# Mutations in a nanobody against an LprI-like protein

The target was the lysozyme inhibitor LprI-like N-terminal domain-containing protein from Sphingomonas.

Target sequence: MLILALALTLAGSPDLDRCLNTGEAAQGITPAMAACFGADHKRADGRLNRTYAATMKRLPSARRAALRTSQRAWIKQRDAACPLDQGDGVGTIERLNHPACLTKQTDRRTAWLARYR

Starting nanobody, numbered sequentially along the chain: EVQLVESGGGLVQPGGSLTLSCAASGFISSILRMAWYRQAPGKKRELVAGIRRGGSTFYMDSVKGRFTISRDNAKNSVYLQMNSLRAEDTAVYYCAALAAIDYRIYDYWGQGTLVTVSS

The two are predicted to dock like this:
Amino acid sequence: MLILALALTLAGSPDLDRCLNTGEAAQGITPAMAACFGADHKRADGRLNRTYAATMKRLPSARRAALRTSQRAWIKQRDAACPLDQGDGVGTIERLNHPACLTKQTDRRTAWLARYR
Amino acid sequence: EVQLVESGGGLVQPGGSLTLSCAASGFISSILRMAWYRQAPGKKRELVAGIRRGGSTFYMDSVKGRFTISRDNAKNSVYLQMNSLRAEDTAVYYCAALAAIDYRIYDYWGQGTLVTVSS
């Protein structure tokens, strides 16, 4: 069913879908939509932090310094991959894409950390 | 890619009605919402009405009660029923889609369809 397929496409982030369907965000107001994507990134950051803590616990102490260094380097890589540059005439879409980019980088890092040995 | 094709514009008398259609093709599963915008000569493009993937709708104040946005998922199409048309509704009407592909947000635009309300 097409309605079900549409819901499944958004199911990977039901809190984001709910946010975008509420209040000013549902009315297409750019700052409200941007806040929805920012909150989605904050949730992804929480998942990363939990996974990082779990990974650190299972590593031998001799390997923890390397992961800390890798995490600091990753923060710089994330920021480089998600610049704040704005396109002319489409500035509103860039306000959504910056937090969405951060979420992508964060989820990719979380998956990497979960497999880190 | 998402492609949008508008149709249904034309000349109508004040108080009349028109139905605009927007057919979507391509990666339509990525669409988060669809909306109609309009731009009158010499004016900024403005949001008229929209429909989210979950079915909720929104309207600018000046068209509430006169315009209705609806969706036919089988045809991947969105419609704008415009009733009680006024001269100030004269504009080029654009269909737009907000889509998310691999964490990236895109907007897609049709080429526009002209609505003229003239006595």

All structures and binding outcomes described here were computed predictions, not measurements.

## Step 1: p.Tyr103Leu

The binder's Tyr103, in CDR3, lay against the target's helical residues Thr103, Lys104 and Asp107, hydrogen-bonding to the aspartate. In predicted binding, p.Tyr103Leu was a regression from the starting nanobody, which remained the working design. No reliable pose emerged. Leucine probably could replace neither the ring's broad surface nor the hydroxyl's bond.

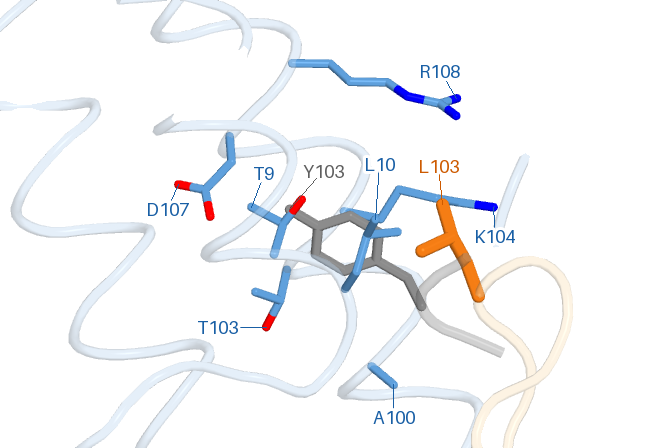
The p.Tyr103Leu site near target Thr103, Lys104 and Asp107, with the old side chain gray, the new one orange and target residues blue. In every panel, a dashed line is a polar contact in that particular model; the text counts only contacts that most of the models share.

## Step 2: p.Leu98Val

Leu98 in CDR3 only grazed target Met33, Ile93 and Leu96. Where p.Leu98Val was made, predicted affinity fell sharply. The complex could not be placed with confidence, but the shorter valine plausibly fell out of reach of this hydrophobic patch.

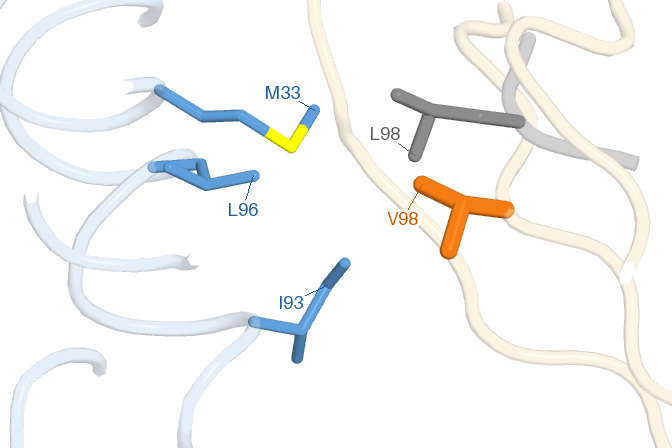
The p.Leu98Val site with target Met33, Ile93 and Leu96.

## Step 3: p.Arg52Thr

Arg52 in CDR2 rested on target Asn21. Following p.Arg52Thr, the binder was expected to bind more tightly, and this became the working design. Threonine kept the contact, while binder Leu32, Ser56 and Ile105 gained contacts with target Phe37, Asn21 and Ala100, respectively. Removing a long, charged side chain may have let the loops settle closer.

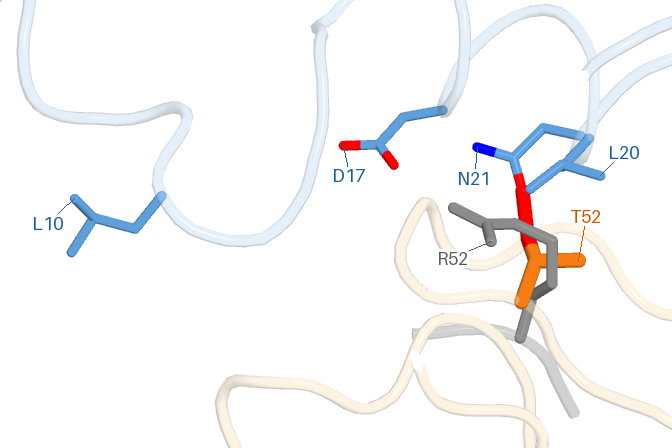
The p.Arg52Thr site with target Asp17, Leu20 and Asn21.

## Step 4: p.Tyr106Ala

Tyr106 in CDR3 brushed target Ile93. Taken on its own, p.Tyr106Ala appeared to disfavor modelled binding strongly. Alanine still brushed Ile93, but binder Ser56 and Ile105 lost their newly gained contacts. The ring may have supported the loop's shape despite hardly meeting the target.

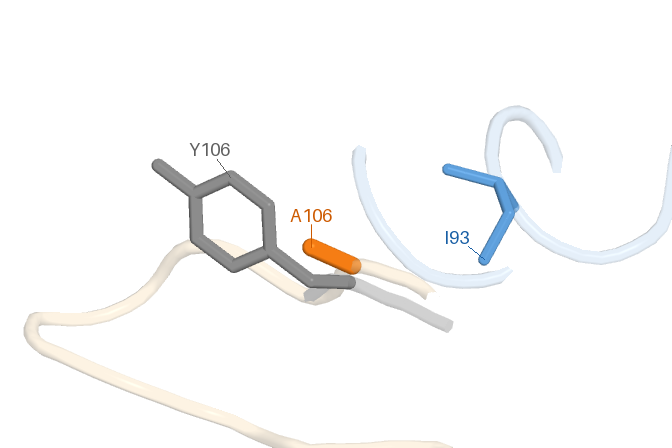
The p.Tyr106Ala site with target Ile93.

## Step 5: p.Tyr103Met

Binder Tyr103 still lay along target Thr103 and Lys104 and bonded to Asp107. With p.Tyr103Met in place, predicted binding was much weaker than for the working design. The pose was uncertain; flexible methionine was presumably a poor substitute for a rigid ring with a polar tip.

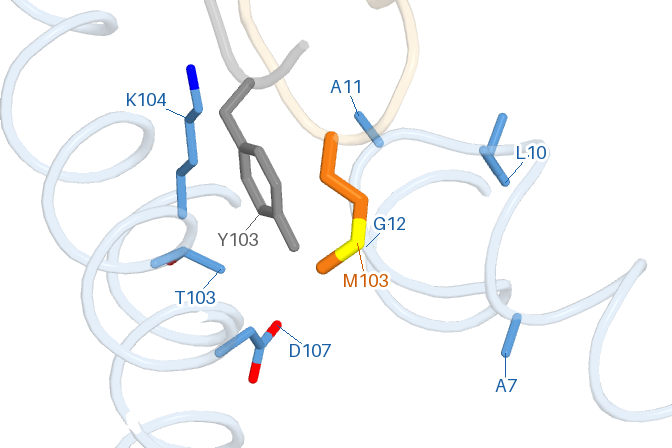
The p.Tyr103Met site with target Thr103, Lys104 and Asp107.

## Step 6: p.Ile105Phe

Ile105 in CDR3 nestled among target Phe37, Leu96, Asn97 and Ala100, with a backbone hydrogen bond to Asn97. Computed binding for p.Ile105Phe showed a large regression. No dependable pose was found. Phenylalanine is also hydrophobic, but its ring was probably too bulky for this space.

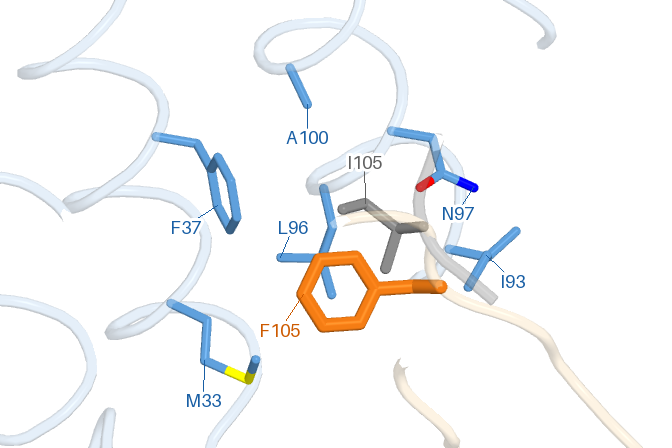
The p.Ile105Phe site with target Phe37, Leu96, Asn97 and Ala100.

## Step 7: p.Thr52Gln

Binder Thr52 touched target Asn21. Where p.Thr52Gln was made, predicted affinity was roughly preserved, and threonine stayed. In a shifted pose, glutamine hydrogen-bonded to the backbone of target Leu20 and Ala25 and met Ala26, while binder Phe58 reached target Gly28. Binder Leu32, Arg33 and Ser56 lost contacts, however, so gains and losses may have cancelled.

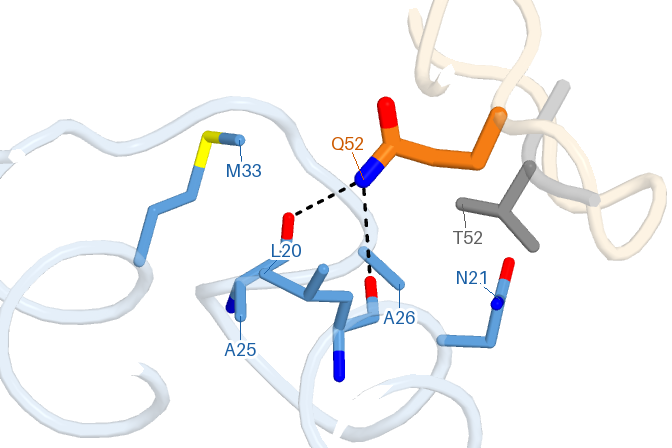
The p.Thr52Gln site with target Leu20, Asn21, Ala25 and Ala26.

## Step 8: p.Tyr103Gly

Binder Tyr103 covered the target helix at Thr103, Lys104 and Asp107. Following p.Tyr103Gly, the binder was expected to bind far less tightly. No trustworthy pose remained. Glycine removes the whole side chain and might also have loosened CDR3.

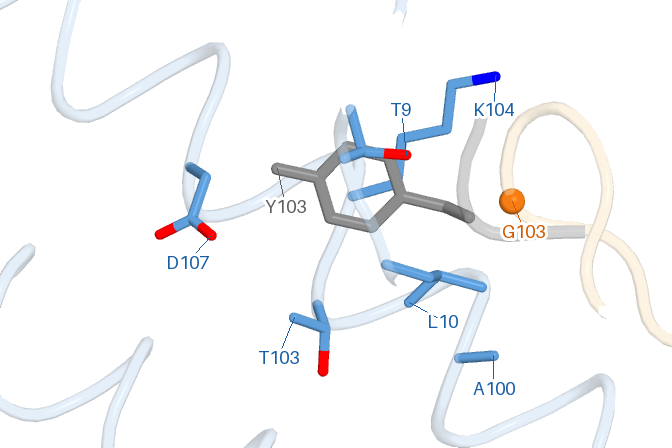
The p.Tyr103Gly site with target Thr103, Lys104 and Asp107.

## Step 9: p.Arg104Asn

Arg104 in CDR3 made only glancing contact with target Asn97. By itself, p.Arg104Asn appeared to disfavor computed binding. Asparagine skimmed target Asn97 and Lys104, and binder Thr52 lost touch with target Asn21. These small changes offered no clear explanation.

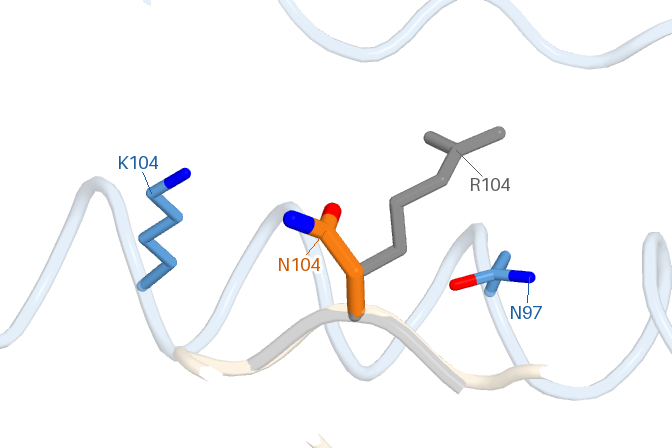
The p.Arg104Asn site with target Asn97 and Lys104.

## Step 10: p.Ala100Leu

The binder's Ala100, in CDR3, had no consistent target contact. With p.Ala100Leu in place, predicted binding was stronger, and the mutation joined p.Arg52Thr in the working design. Leucine reached target Ala11 and Phe37, probably burying hydrophobic surface that alanine left open. CDR2 contacts rearranged too, with binder Gly54 gaining a backbone hydrogen bond to target Asn21, while binder Leu32 left target Phe37.

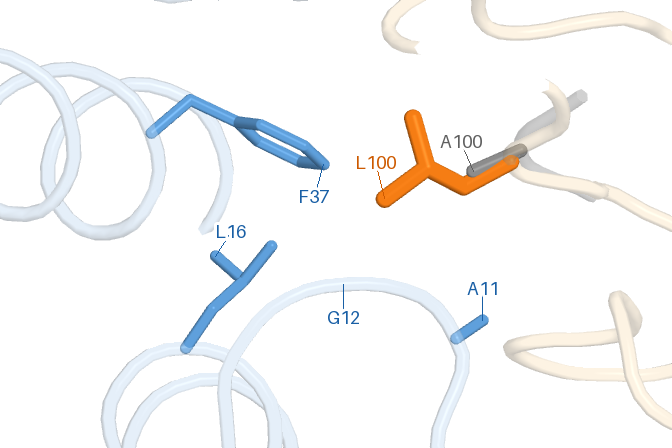
The p.Ala100Leu site with target Ala11, Leu16 and Phe37.

## Step 11: p.Ser30Pro

Ser30 in CDR1 lightly touched Ala11 in a target loop. For modelled binding, p.Ser30Pro was a regression from the working design. Proline sat against target Thr9 and Ala11, so the contacts did not explain the loss; its constrained backbone may have suited CDR1 poorly.

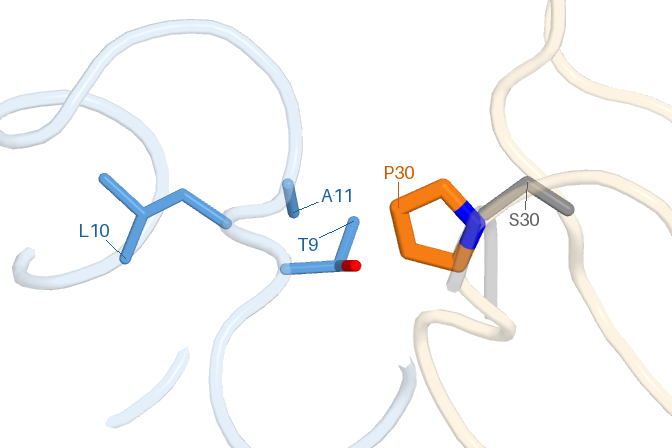
The p.Ser30Pro site with target Thr9, Leu10 and Ala11.

## Step 12: p.Ser29Leu

Ser29 in CDR1 leaned on target Thr9. Where p.Ser29Leu was made, predicted affinity held about level, and serine was retained. Leucine traded that contact for faint ones with target Leu10 and Ala11, suggesting that the original contributed little.

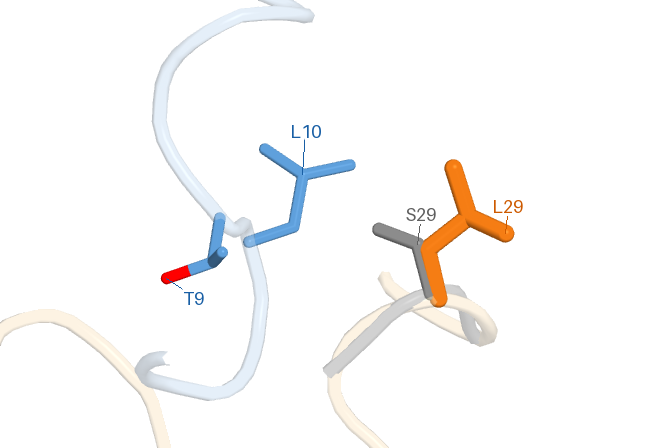
The p.Ser29Leu site with target Thr9 and Leu10.

## Step 13: p.Ile105Phe

With Leu100 now in the binder, its Ile105 contacted target Phe37, Leu96 and Asn97 and kept the backbone bond. Following p.Ile105Phe, binding was again expected to be far weaker. The pose was unresolved, consistent with a space still too tight for a ring.

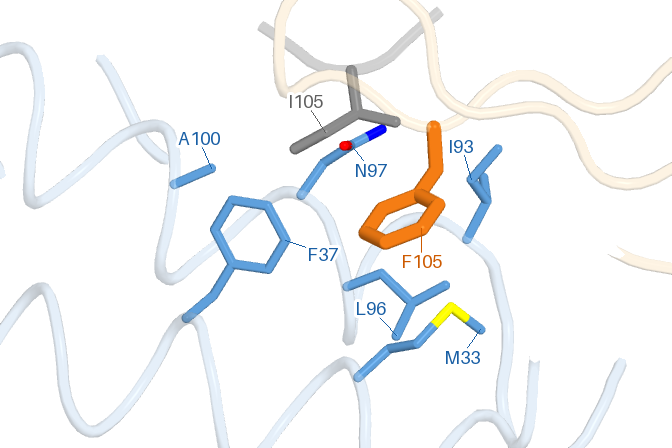
The p.Ile105Phe site with target Phe37, Leu96 and Asn97.

## Step 14: p.Tyr103Phe

Binder Tyr103 met target Thr103 and Lys104 and hydrogen-bonded to Asp107. Taken alone, p.Tyr103Phe appeared to disfavor predicted binding strongly. Phenylalanine stayed against Thr103 and Lys104 but lost the aspartate entirely. Because only the hydroxyl was removed, its hydrogen bond was probably a major part of tyrosine's contribution.

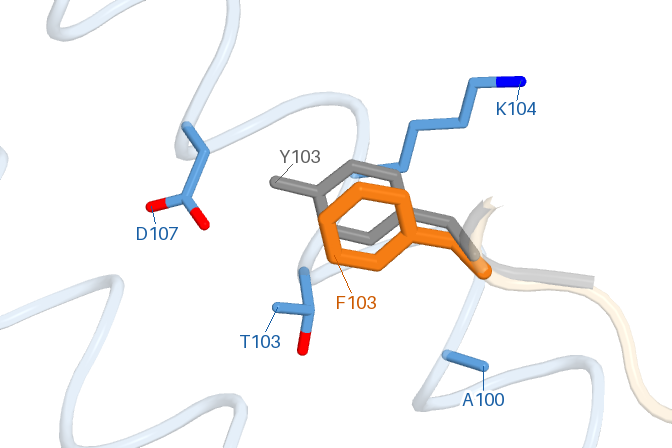
The p.Tyr103Phe site with target Thr103, Lys104 and Asp107.

## Step 15: p.Tyr103Ser

The ring of binder Tyr103 held its hydroxyl out toward target Asp107. With p.Tyr103Ser in place, computed binding was much weaker. The pose shifted, serine bonded to target Asp17 instead, and binder Leu32 and Thr52 lost contacts. A hydroxyl apparently was not enough without the ring's reach.

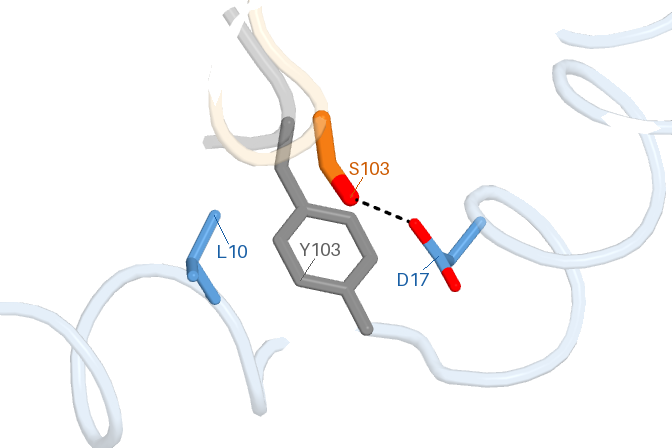
The p.Tyr103Ser site with target Leu10 and Asp17, the old binder overlaid on the new pose.

## Step 16: p.Ser29Arg

Binder Ser29 still rested on target Thr9. The prediction for p.Ser29Arg was a large regression in binding. Arginine skimmed target Ala11, Gly12, Ser13 and Leu16 in a shifted pose. Despite gains elsewhere, binder Thr52 and Gly54 lost their hydrogen bonds to target Asn21. Since leucine was tolerated, arginine's length or charge was the likelier problem than losing serine.

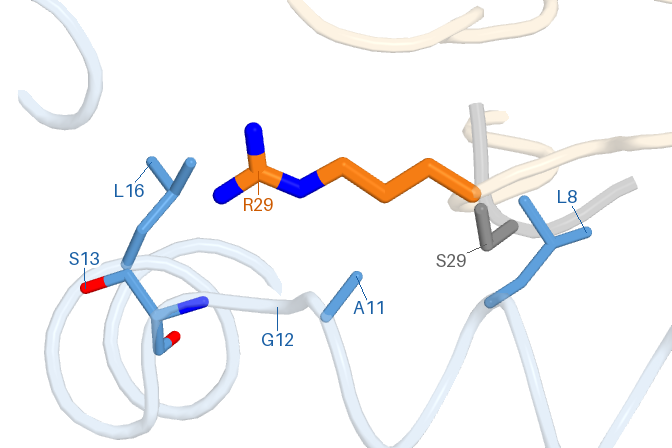
The p.Ser29Arg site with target Ala11, Gly12, Ser13 and Leu16, the old binder overlaid on the new pose.

## Step 17: p.Tyr103Asn

Binder Tyr103 spanned target Thr103, Lys104 and Asp107. Where p.Tyr103Asn was made, predicted affinity dropped steeply. No convincing pose emerged. Asparagine can donate a hydrogen bond, but probably lacked the necessary length and flat surface.

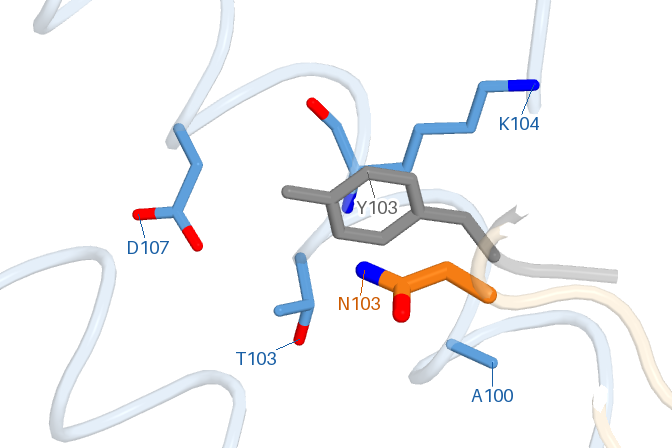
The p.Tyr103Asn site with target Thr103, Lys104 and Asp107.

## Step 18: p.Phe58Leu

Phe58 in CDR2 lay over target Gln27 and Gly28. Following p.Phe58Leu, the binder was expected to hold the target far less tightly. Leucine contacted target Ala26 and Gln27. Binder Arg33 gained hydrogen bonds to the target backbone, but Gly54 lost its bond to target Asn21 and Leu32 left target Leu20. The flat ring may have helped seat CDR2.

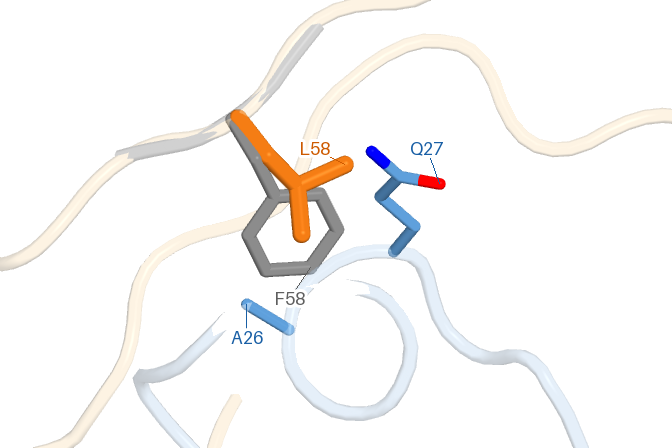
The p.Phe58Leu site with target Ala26 and Gln27, the old binder overlaid on the new pose.

## Step 19: p.Leu98Trp

Binder Leu98 only just reached target Met33, Ile93 and Leu96. On its own, p.Leu98Trp appeared to favor predicted binding, and it was carried forward. Tryptophan pressed against those residues and target Thr92, probably filling space that leucine and valine could not. Binder Ile105 traded packing against target Asn97 for Ile93, and binder Leu100 left target Phe37.

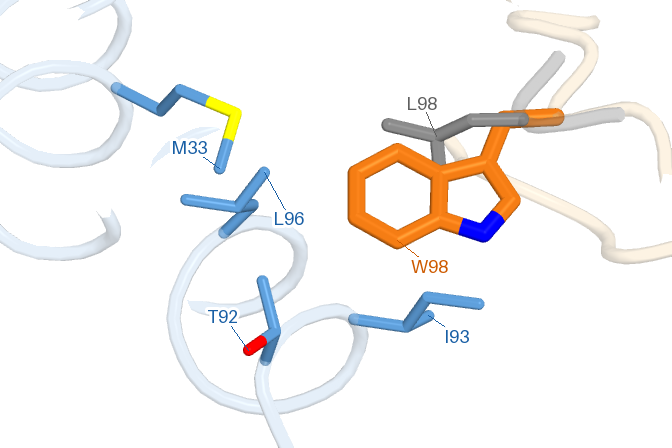
The p.Leu98Trp site with target Met33, Thr92, Ile93 and Leu96.

## The design with p.Arg52Thr, p.Leu98Trp and p.Ala100Leu

The best design of the series combined these mutations. It ranked far above the start in predicted binding, with a confidently modelled interface.

Final sequence: EVQLVESGGGLVQPGGSLTLSCAASGFISSILRMAWYRQAPGKKRELVAGITRGGSTFYMDSVKGRFTISRDNAKNSVYLQMNSLRAEDTAVYYCAAWALIDYRIYDYWGQGTLVTVSS

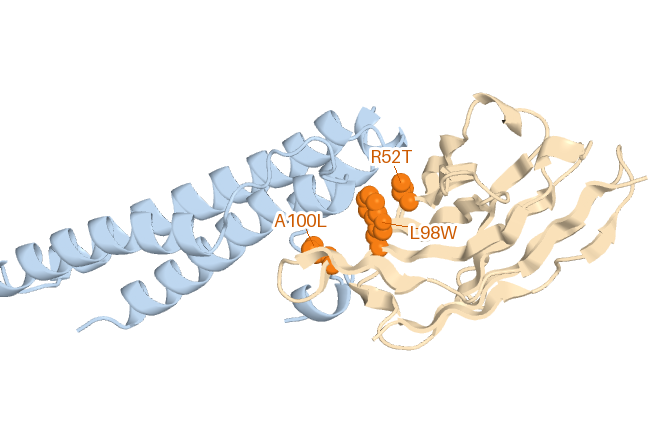
The whole final complex, with the target pale blue, the binder pale orange and side chains that differ from the start as orange spheres.

## What this target wanted from a binder

In CDR3, the predictions favored tyrosine at 103, apparently for both its ring and its bond to target Asp107; every replacement tried fared worse. They favored a large hydrophobic side chain at 98, facing target Met33, Ile93 and Leu96, along with leucine over alanine at 100 and compact isoleucine at 105. Binder Asp102 formed a salt bridge with target Lys104, but was never varied.

In CDR2, the predictions preferred an uncharged polar residue at 52, near target Asn21, and an aromatic ring at 58, over target Gln27 and Gly28.

They argued against shrinking binder position 98, putting phenylalanine at 105, or introducing Arg29 or Pro30 into CDR1. They also favored keeping binder Arg104 and Tyr106: slight contact with the target did not make a residue safe to replace.